# Mutating a minibinder against a Geosporobacter acetyltransferase domain

The target is an acetyltransferase (GNAT) domain-containing protein from Geosporobacter.

Target sequence: MLPIYTKNKGRETFPITEKINASKLMNFVKALQDITRYKFHCQVYTKNIGNIWSFKYTALNKILITISFHDDFHEDDSYIYIQDFIFPKSCREKKIDQKALRLFLQYFQSLNFDRIRFRLDKEDNRILCQHFPFKQTHSEEASMSLKTVFIPHNADSSF

Starting minibinder sequence: MTAYEKGIAIYDSVAPGWSDDDRNILDALKAQLKMAEYDGKSEKYKQKVLNRIEELVEEVRAR

Modelled complex:
């Protein structure tokens, strides 16, 4: 299976914008594999309504990263919305989830996204977010500005 | 009724049989509407998001 494929029936195109395209999605998959040593795949799902793209990064049938991307960035507020960031307990004990999130933040910061929004509907997501400079915006979400935050390269650094 | 409250009502009316992928998109649109309320986006912006939610619901119901 190719590392990136479109799941949406009748659609065979990857997102094409200044900030998100097939090459950039592939580079992120490669970076995830380098850091975690897991084989990742990216499933792309989209709807014409709302110009929304959903990306599912999966490994070992047990790791799930789900993000959404809204293709209306002409409003000076580009963001990635993290819906799932799920790792098995053994990975979390080794801080692989923290390493993956650090990579995620660094990668999308390098692409000039304005912020990361993170869904807080699960306790594991709340615990993970506490290791990073997210600020809770309302009861179900936290966010982090990528314009003003320094994200250290070292996984042992604390925020 | 605020745009967020309208979006919640539409979301709650979703028929059984939605795929996980459709639910992910709907959840992202709901979250976008709540963010728009928190960030003070225009009513035009909020209405655009609400229209997209309605379009998704109609697509699913037509299956």
């Amino acid at each position: 299976m190719l590392p990136i494929y479109t799941k949406n029936k009748g659609r065979e195109t990857f997102p094409i914008t200044e900030k998100i395209n097939a090459s950039k999605l592939m580079n992120f998959v490669k970076a995830l594999q380098d850091i975690t040593r897991y084989k990742f795949h990216c499933q792309v799902y989209t709807k014409n309504i709302g110009n929304i793209w959903s990306f599912k990064y999966t490994a070992l049938n047990k790791i799930l990263i789900t993000i959404s991307f809204h293709d209306d960035f002409h409003e000076d507020d580009s963001y990635i919305y993290i819906q799932d960031f799920i790792f098995p307990k053994s990975c979390r004990e080794k801080k692989i989830d923290q390493k993956a999130l650090r990579l995620f933040l660094q990668y999308f910061q390098s692409l000039n996204f304005d912020r990361i929004r993170f869904r807080l509907d699960k306790e594991d997501n709340r615990i993970l977010c506490q290791h990073f400079p997210f600020k809770q915006t309302h009861s179900e979400e936290a966010s982090m500005s990528l314009k003003t935050v320094f994200i250290p390269h070292n996984a042992d650094s604390s925020f | 009724m605020t745009a967020y409250e309208k979006g919640i009502a539409i979301y709650d009316s979703v028929a059984p049989g939605w795929s996980d992928d459709d639910r992910n998109i709907l959840d992202a649109l709901k979250a976008q509407l709540k963010m728009a309320e928190y960030d003070g986006k225009s009513e035009k912006y909020k209405q655009k998001v609400l229209n997209r939610i309605e379009e998704l619901v109609e697509e699913v119901r037509a299956r």

All structures and binding effects described here come from computation, not experiment.

## Design 1: Q32R

With Q32R, predicted affinity falls sharply relative to the starting binder. Gln32, on the binder's second helix, hydrogen bonds to target His70. The arginine variant cannot be placed reliably on the target, so the longer, charged side chain may fit poorly in these surroundings. The starting binder remains the current lead.

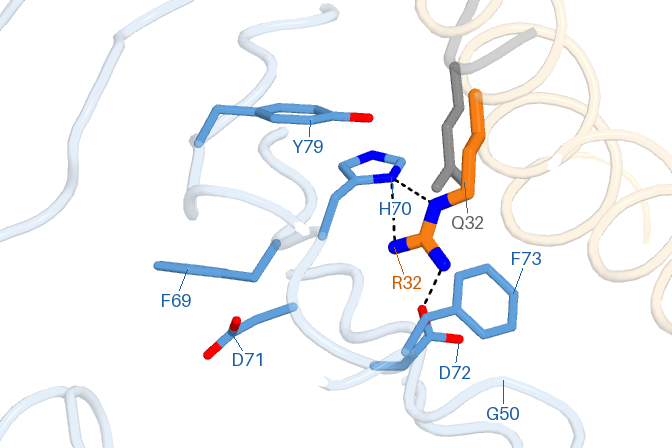
Q32R near target His70, Phe73 and Tyr79, with the old side chain in gray, the new one in orange and target residues in blue. Dashes in these pictures mark polar contacts in a single prediction; a bond that most other predictions lack is treated as absent in the text.

## Design 2: D22A/I25V

The D22A/I25V variant is a far poorer predicted binder than the current lead. On helix 2, Asp22 hydrogen bonds to target Tyr45 and forms a salt bridge with Lys47, while Ile25 rests against both and against Ile52. Alanine removes the charge and valine shortens the hydrophobic side chain. No dependable complex emerges, and either mutation could be responsible.

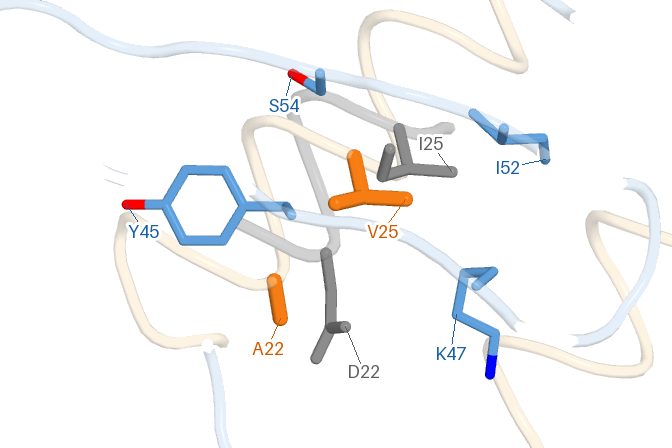
D22A/I25V beside target Tyr45, Lys47, Ile52 and Ser54.

## Design 3: A31S

A31S comes out behind in the prediction. Ala31, on helix 2, lies against target Tyr81 and hydrogen bonds through its backbone to Arg117. Serine keeps these contacts and adds hydrogen bonds to target Arg117 and Glu141. However, binder Met35 shifts from target Tyr79 to Thr137, and binder Lys41 loses its salt bridge to Asp77. The new bonds may not repay these shifts and the cost of stripping water from a hydroxyl.

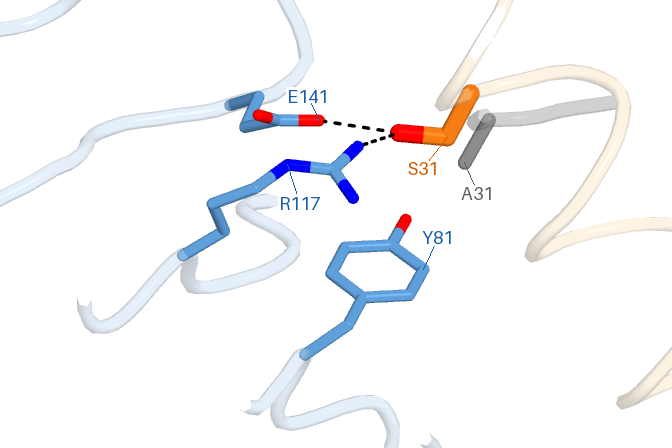
A31S with target Tyr81, Arg117 and Glu141.

## Design 4: D21E/M35W

Predicted affinity is essentially unchanged by D21E/M35W, and the pair is not kept. On helix 2, Asp21 forms salt bridges with target Lys7 and Lys56, whereas glutamate loses them and only grazes Tyr45. Tryptophan retains Met35's contacts with target Tyr79, Arg115 and Arg117 and also reaches Thr137. Binder Asp39 and Glu59 lose their salt bridges as well, so added contact surface may be offsetting lost charge pairing.

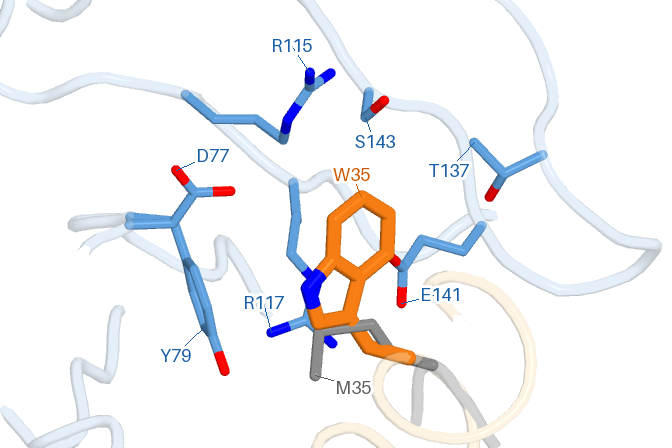
M35W among target Tyr79, Arg115, Arg117 and Thr137.

## Design 5: A28R/E59A

A28R/E59A brings a large decrease in predicted affinity. Ala28, on helix 2, makes only light contact with target Ser68, His70, Tyr81 and Gln83. Glu59, on helix 3, pairs with target Lys47. Arginine may crowd the first site, and alanine cannot form the salt bridge at the second, but the modelled complex is too uncertain to separate these effects.

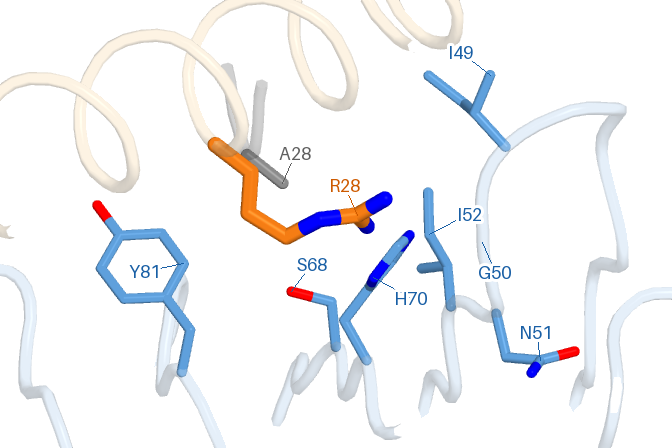
A28R near target Ile52, Ser68, His70 and Tyr81.

## Design 6: K30R/M35R

K30R/M35R is a better predicted binder and becomes the current lead. Lys30, on helix 2, has no consistent partner, but arginine forms a salt bridge with target Glu140. Arg35 keeps methionine's contact with target Arg117 and pairs with Glu141, although it sits near the positive charges of Arg115 and Arg117. Binder Asp39 loses both a salt bridge to target Arg115 and an unfavorable approach to Asp77. Engaging the neighboring glutamates plausibly explains the gain, though the share of each mutation is unknown.

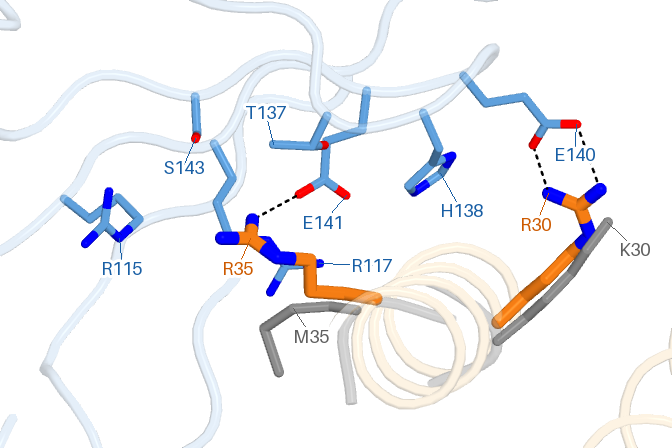
K30R/M35R with target Arg115, Arg117, Glu140 and Glu141.

## Design 7: R63Q

Predicted affinity increases with R63Q, which joins the current lead. The binder's C-terminal Arg63 puts a positive charge near target Lys47, whereas neutral glutamine hydrogen bonds to that lysine. Nearby, binder Glu59 trades its Lys47 salt bridge for contact with target Asn48, including a hydrogen bond to its backbone. Replacing repulsion with a polar contact is the likely benefit.

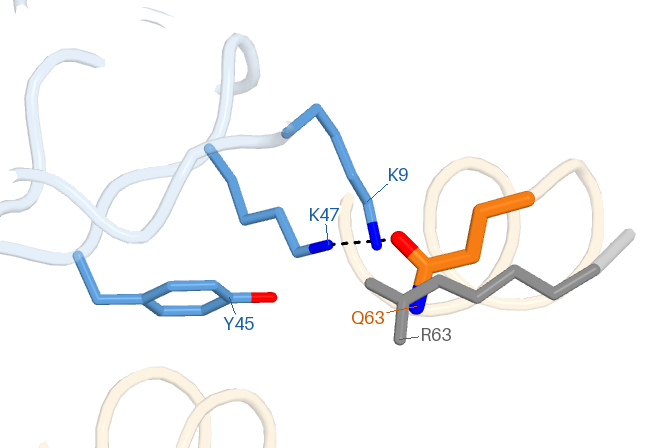
R63Q beside target Lys9, Tyr45 and Lys47.

## Design 8: D22W/R52Q

D22W/R52Q falls far behind the current lead in the prediction. Tryptophan lies against target Lys47 but gives up Asp22's salt bridge to it and hydrogen bond to Tyr45. On helix 3, Gln52 retains Arg52's contact with target Phe73 but loses the salt bridge to Asp72. Binder Ile25 and Leu56 also lose contact with target Tyr45 and Lys47, respectively, suggesting that this patch loosens as a whole.

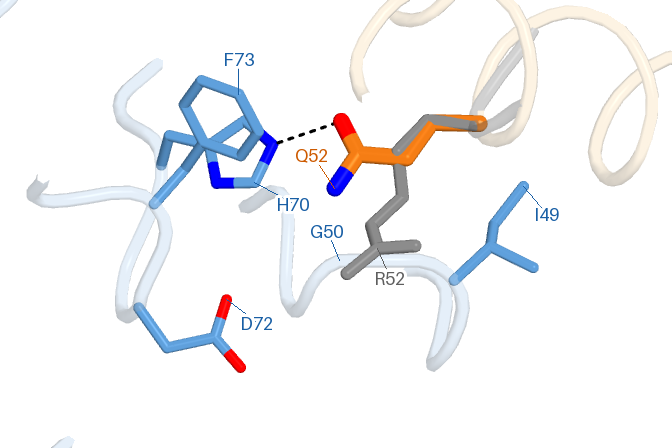
R52Q near target His70, Asp72 and Phe73.

## Design 9: Y45L/E59I

The Y45L/E59I design is a much poorer predicted binder. The binder's own Tyr45, on helix 3, nestles against target Phe73, Glu75 and Asp76 and hydrogen bonds to Asp76. Glu59 bonds to the backbone of target Asn48. Neither aliphatic side chain can supply such a bond, which may be why no convincing binding arrangement is found.

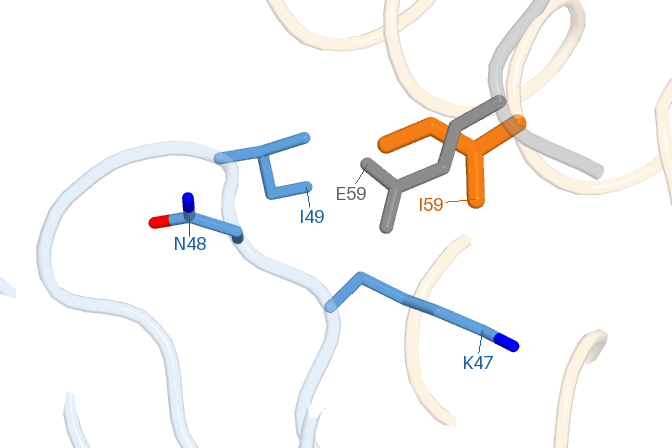
E59I beside target Lys47, Asn48 and Ile49.

## Design 10: A28F/R52Y

Predicted affinity decreases with A28F/R52Y. Phenylalanine extends well beyond Ala28, touching target Ile52, Ser68, Phe69, His70, Tyr79 and Tyr81. Tyr52 spreads over target Ile49, Gly50, His70 and Phe73 but lacks arginine's salt bridge to Asp72. Meanwhile, binder Gln32 loses contact with target His70, and binder Tyr45 with Phe73. The bulky rings may gain their contacts at their neighbors' expense.

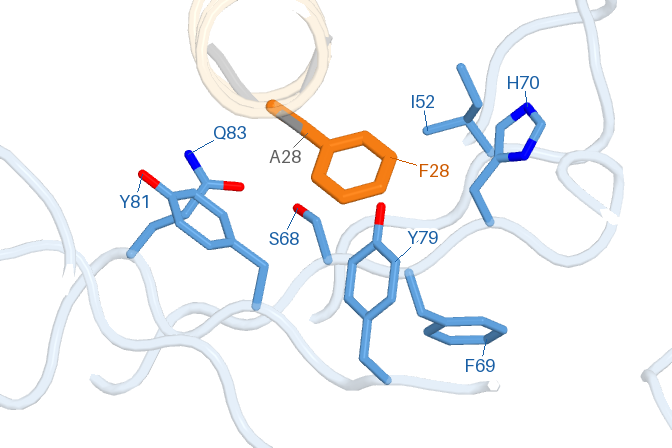
A28F among target Ile52, Ser68, Phe69, His70, Tyr79 and Tyr81.

## Design 11: Q32R/R52H

Q32R/R52H comes out ahead in the prediction and becomes the current lead. Where Gln32 simply touches target His70 and Phe73, arginine hydrogen bonds to His70 and Tyr79, keeps the Phe73 contact and forms a salt bridge with Asp76. His52 gives up the salt bridge to target Asp72 but stays against Phe73 and hydrogen bonds to His70. Binder Lys41 and Lys48 gain bonds to target Asp76 and the Asp72 backbone, respectively.

Q32R alone fares very poorly in design 1, where position 52 is still arginine. Histidine may relieve crowding or repulsion between the two arginines, although the mutations adopted in between could also matter.

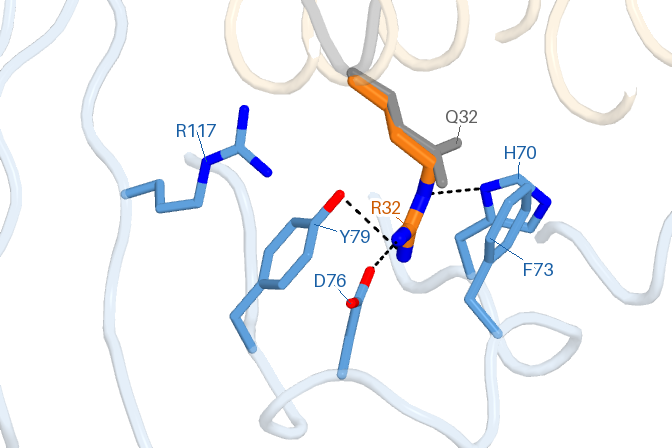
Q32R with target His70, Phe73, Asp76 and Tyr79.

## Design 12: A31R/E59Y

Predicted affinity drops steeply with A31R/E59Y, and the binder has no well-defined position on the target. Arginine at position 31 would need much more room beside target Tyr81 and would bring positive charge near Arg117. Tyrosine replaces the Glu59 carboxylate that bonds to the target's Asn48 backbone. Either mutation could disrupt the fit.

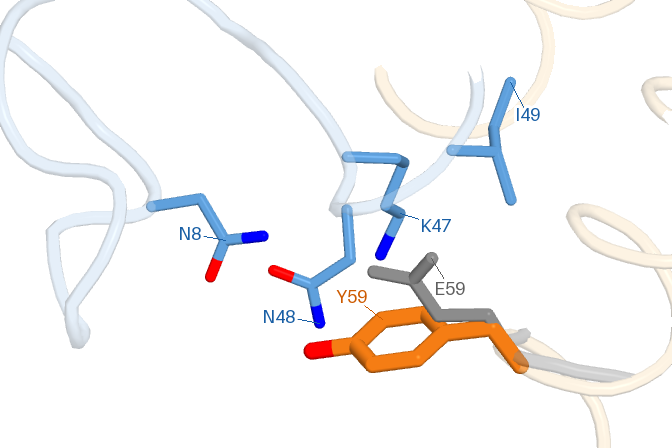
E59Y near target Lys47, Asn48 and Ile49, with the variant laid onto the earlier design's pose.

## Design 13: R35Y

R35Y makes a poorer predicted binder than the current lead. Tyrosine still lies against target Arg117 but loses Arg35's salt bridge to Glu141 and contact with Thr137. It also removes the positive charge near target Arg115 and Arg117, yet that relief is evidently insufficient. This single mutation suggests that arginine's interactions here outweigh the nearby repulsion.

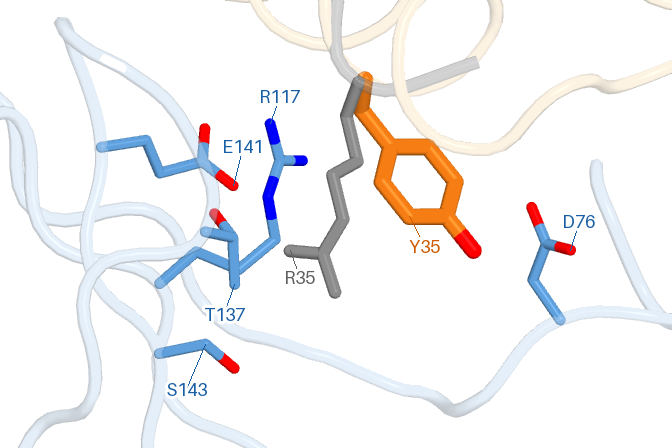
R35Y near target Arg117, Thr137 and Glu141.

## Design 14: D22L/L56G

D22L/L56G comes out far behind in the prediction, with no trustworthy model of the complex. Leucine cannot reproduce Asp22's polar bonds to target Tyr45 and Lys47. Glycine removes the Leu56 side chain that covers target Lys47 and Ile49, and may also destabilize helix 3. Both mutations affect the same patch, so their effects cannot be separated.

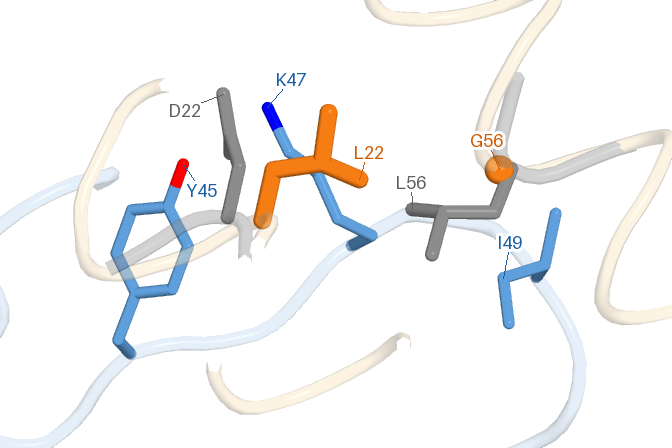
D22L/L56G beside target Tyr45, Lys47 and Ile49, with the variant laid onto the earlier design's pose.

## Design 15: K48R/E55F

A large decrease in predicted affinity follows K48R/E55F. On helix 3, Lys48 touches target Phe73 and hydrogen bonds to the Asp72 backbone, while Glu55 rests against Ile49. Arginine preserves the charge and phenylalanine might seem suited to an isoleucine neighbor, yet the variant finds no reliable placement. The existing contacts do not explain why.

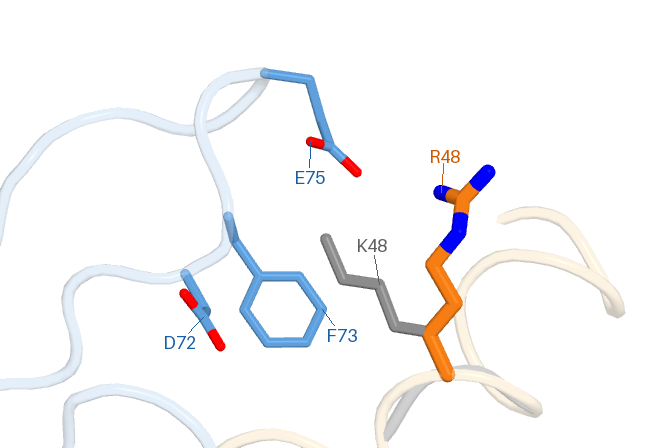
K48R near target Asp72, Phe73 and Glu75, with the variant laid onto the earlier design's pose.

## Design 16: R32K/E59Q

R32K/E59Q lowers predicted affinity and is not kept. Lysine retains contact with target Phe73 but loses Arg32's bonds to His70, Tyr79 and Asp76, perhaps because an amine cannot span the partners that a guanidinium group can. Gln59 touches target Ile49 instead of Lys47 and Asn48. Binder Tyr45 also shifts from target Asp76 to Asp72, so several changes may contribute.

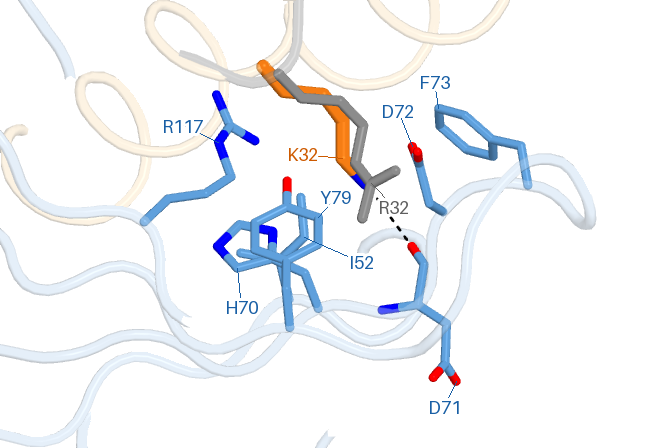
R32K among target His70, Phe73 and Tyr79.

## The final design: K30R/Q32R/M35R/R52H/R63Q

Design 11 is the best overall, combining its own mutations with those of designs 6 and 7. It is a far better predicted binder than the starting sequence, and its interface is modelled with confidence.

Final minibinder sequence: MTAYEKGIAIYDSVAPGWSDDDRNILDALRARLKRAEYDGKSEKYKQKVLNHIEELVEEVRAQ

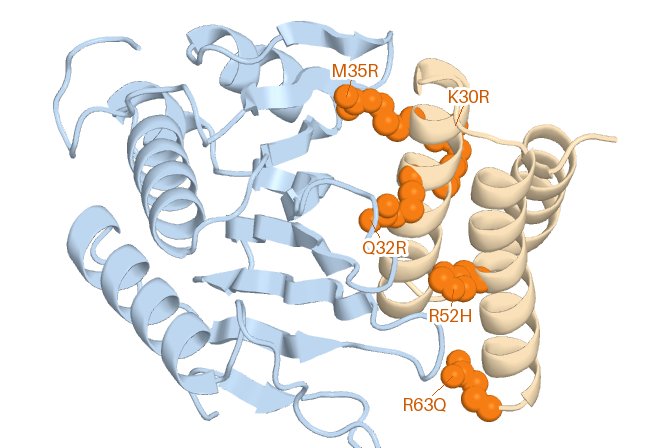
The whole final complex, with the target in pale blue, the binder in pale orange and side chains that differ from the start as orange spheres.

## What this target wants from a binder

The predictions favor a binder whose second helix matches the changing charge along the target's strands and loops. At one end, Asp21 and Asp22 face target Lys7, Lys56 and Lys47, and Asp27 pairs with Arg119. At the other, Arg30, Lys34 and Arg35 engage target Glu140 and Glu141. Between them, hydrophobic Ile25 and Leu29 cover target Ile52, and small alanines appear to suit positions 28 and 31.

Around target His70, Phe73 and Asp76, the favored combination is Arg32 with His52, supported by binder Tyr45 and Lys48. Near target Lys47 to Ile49, the predictions favor Leu56, Glu59 and a neutral, hydrogen-bonding Gln63.

They disfavor a hydroxyl at binder position 31, tyrosine in place of Arg35, arginine at 63, and Arg32 introduced alone beside Arg52. Every design that replaces Asp22 or Glu59, or enlarges Ala28, also loses predicted affinity, although each carries a second mutation that may share the blame. Overall, the predictions favor well-placed charges and hydrogen bonds over added bulk.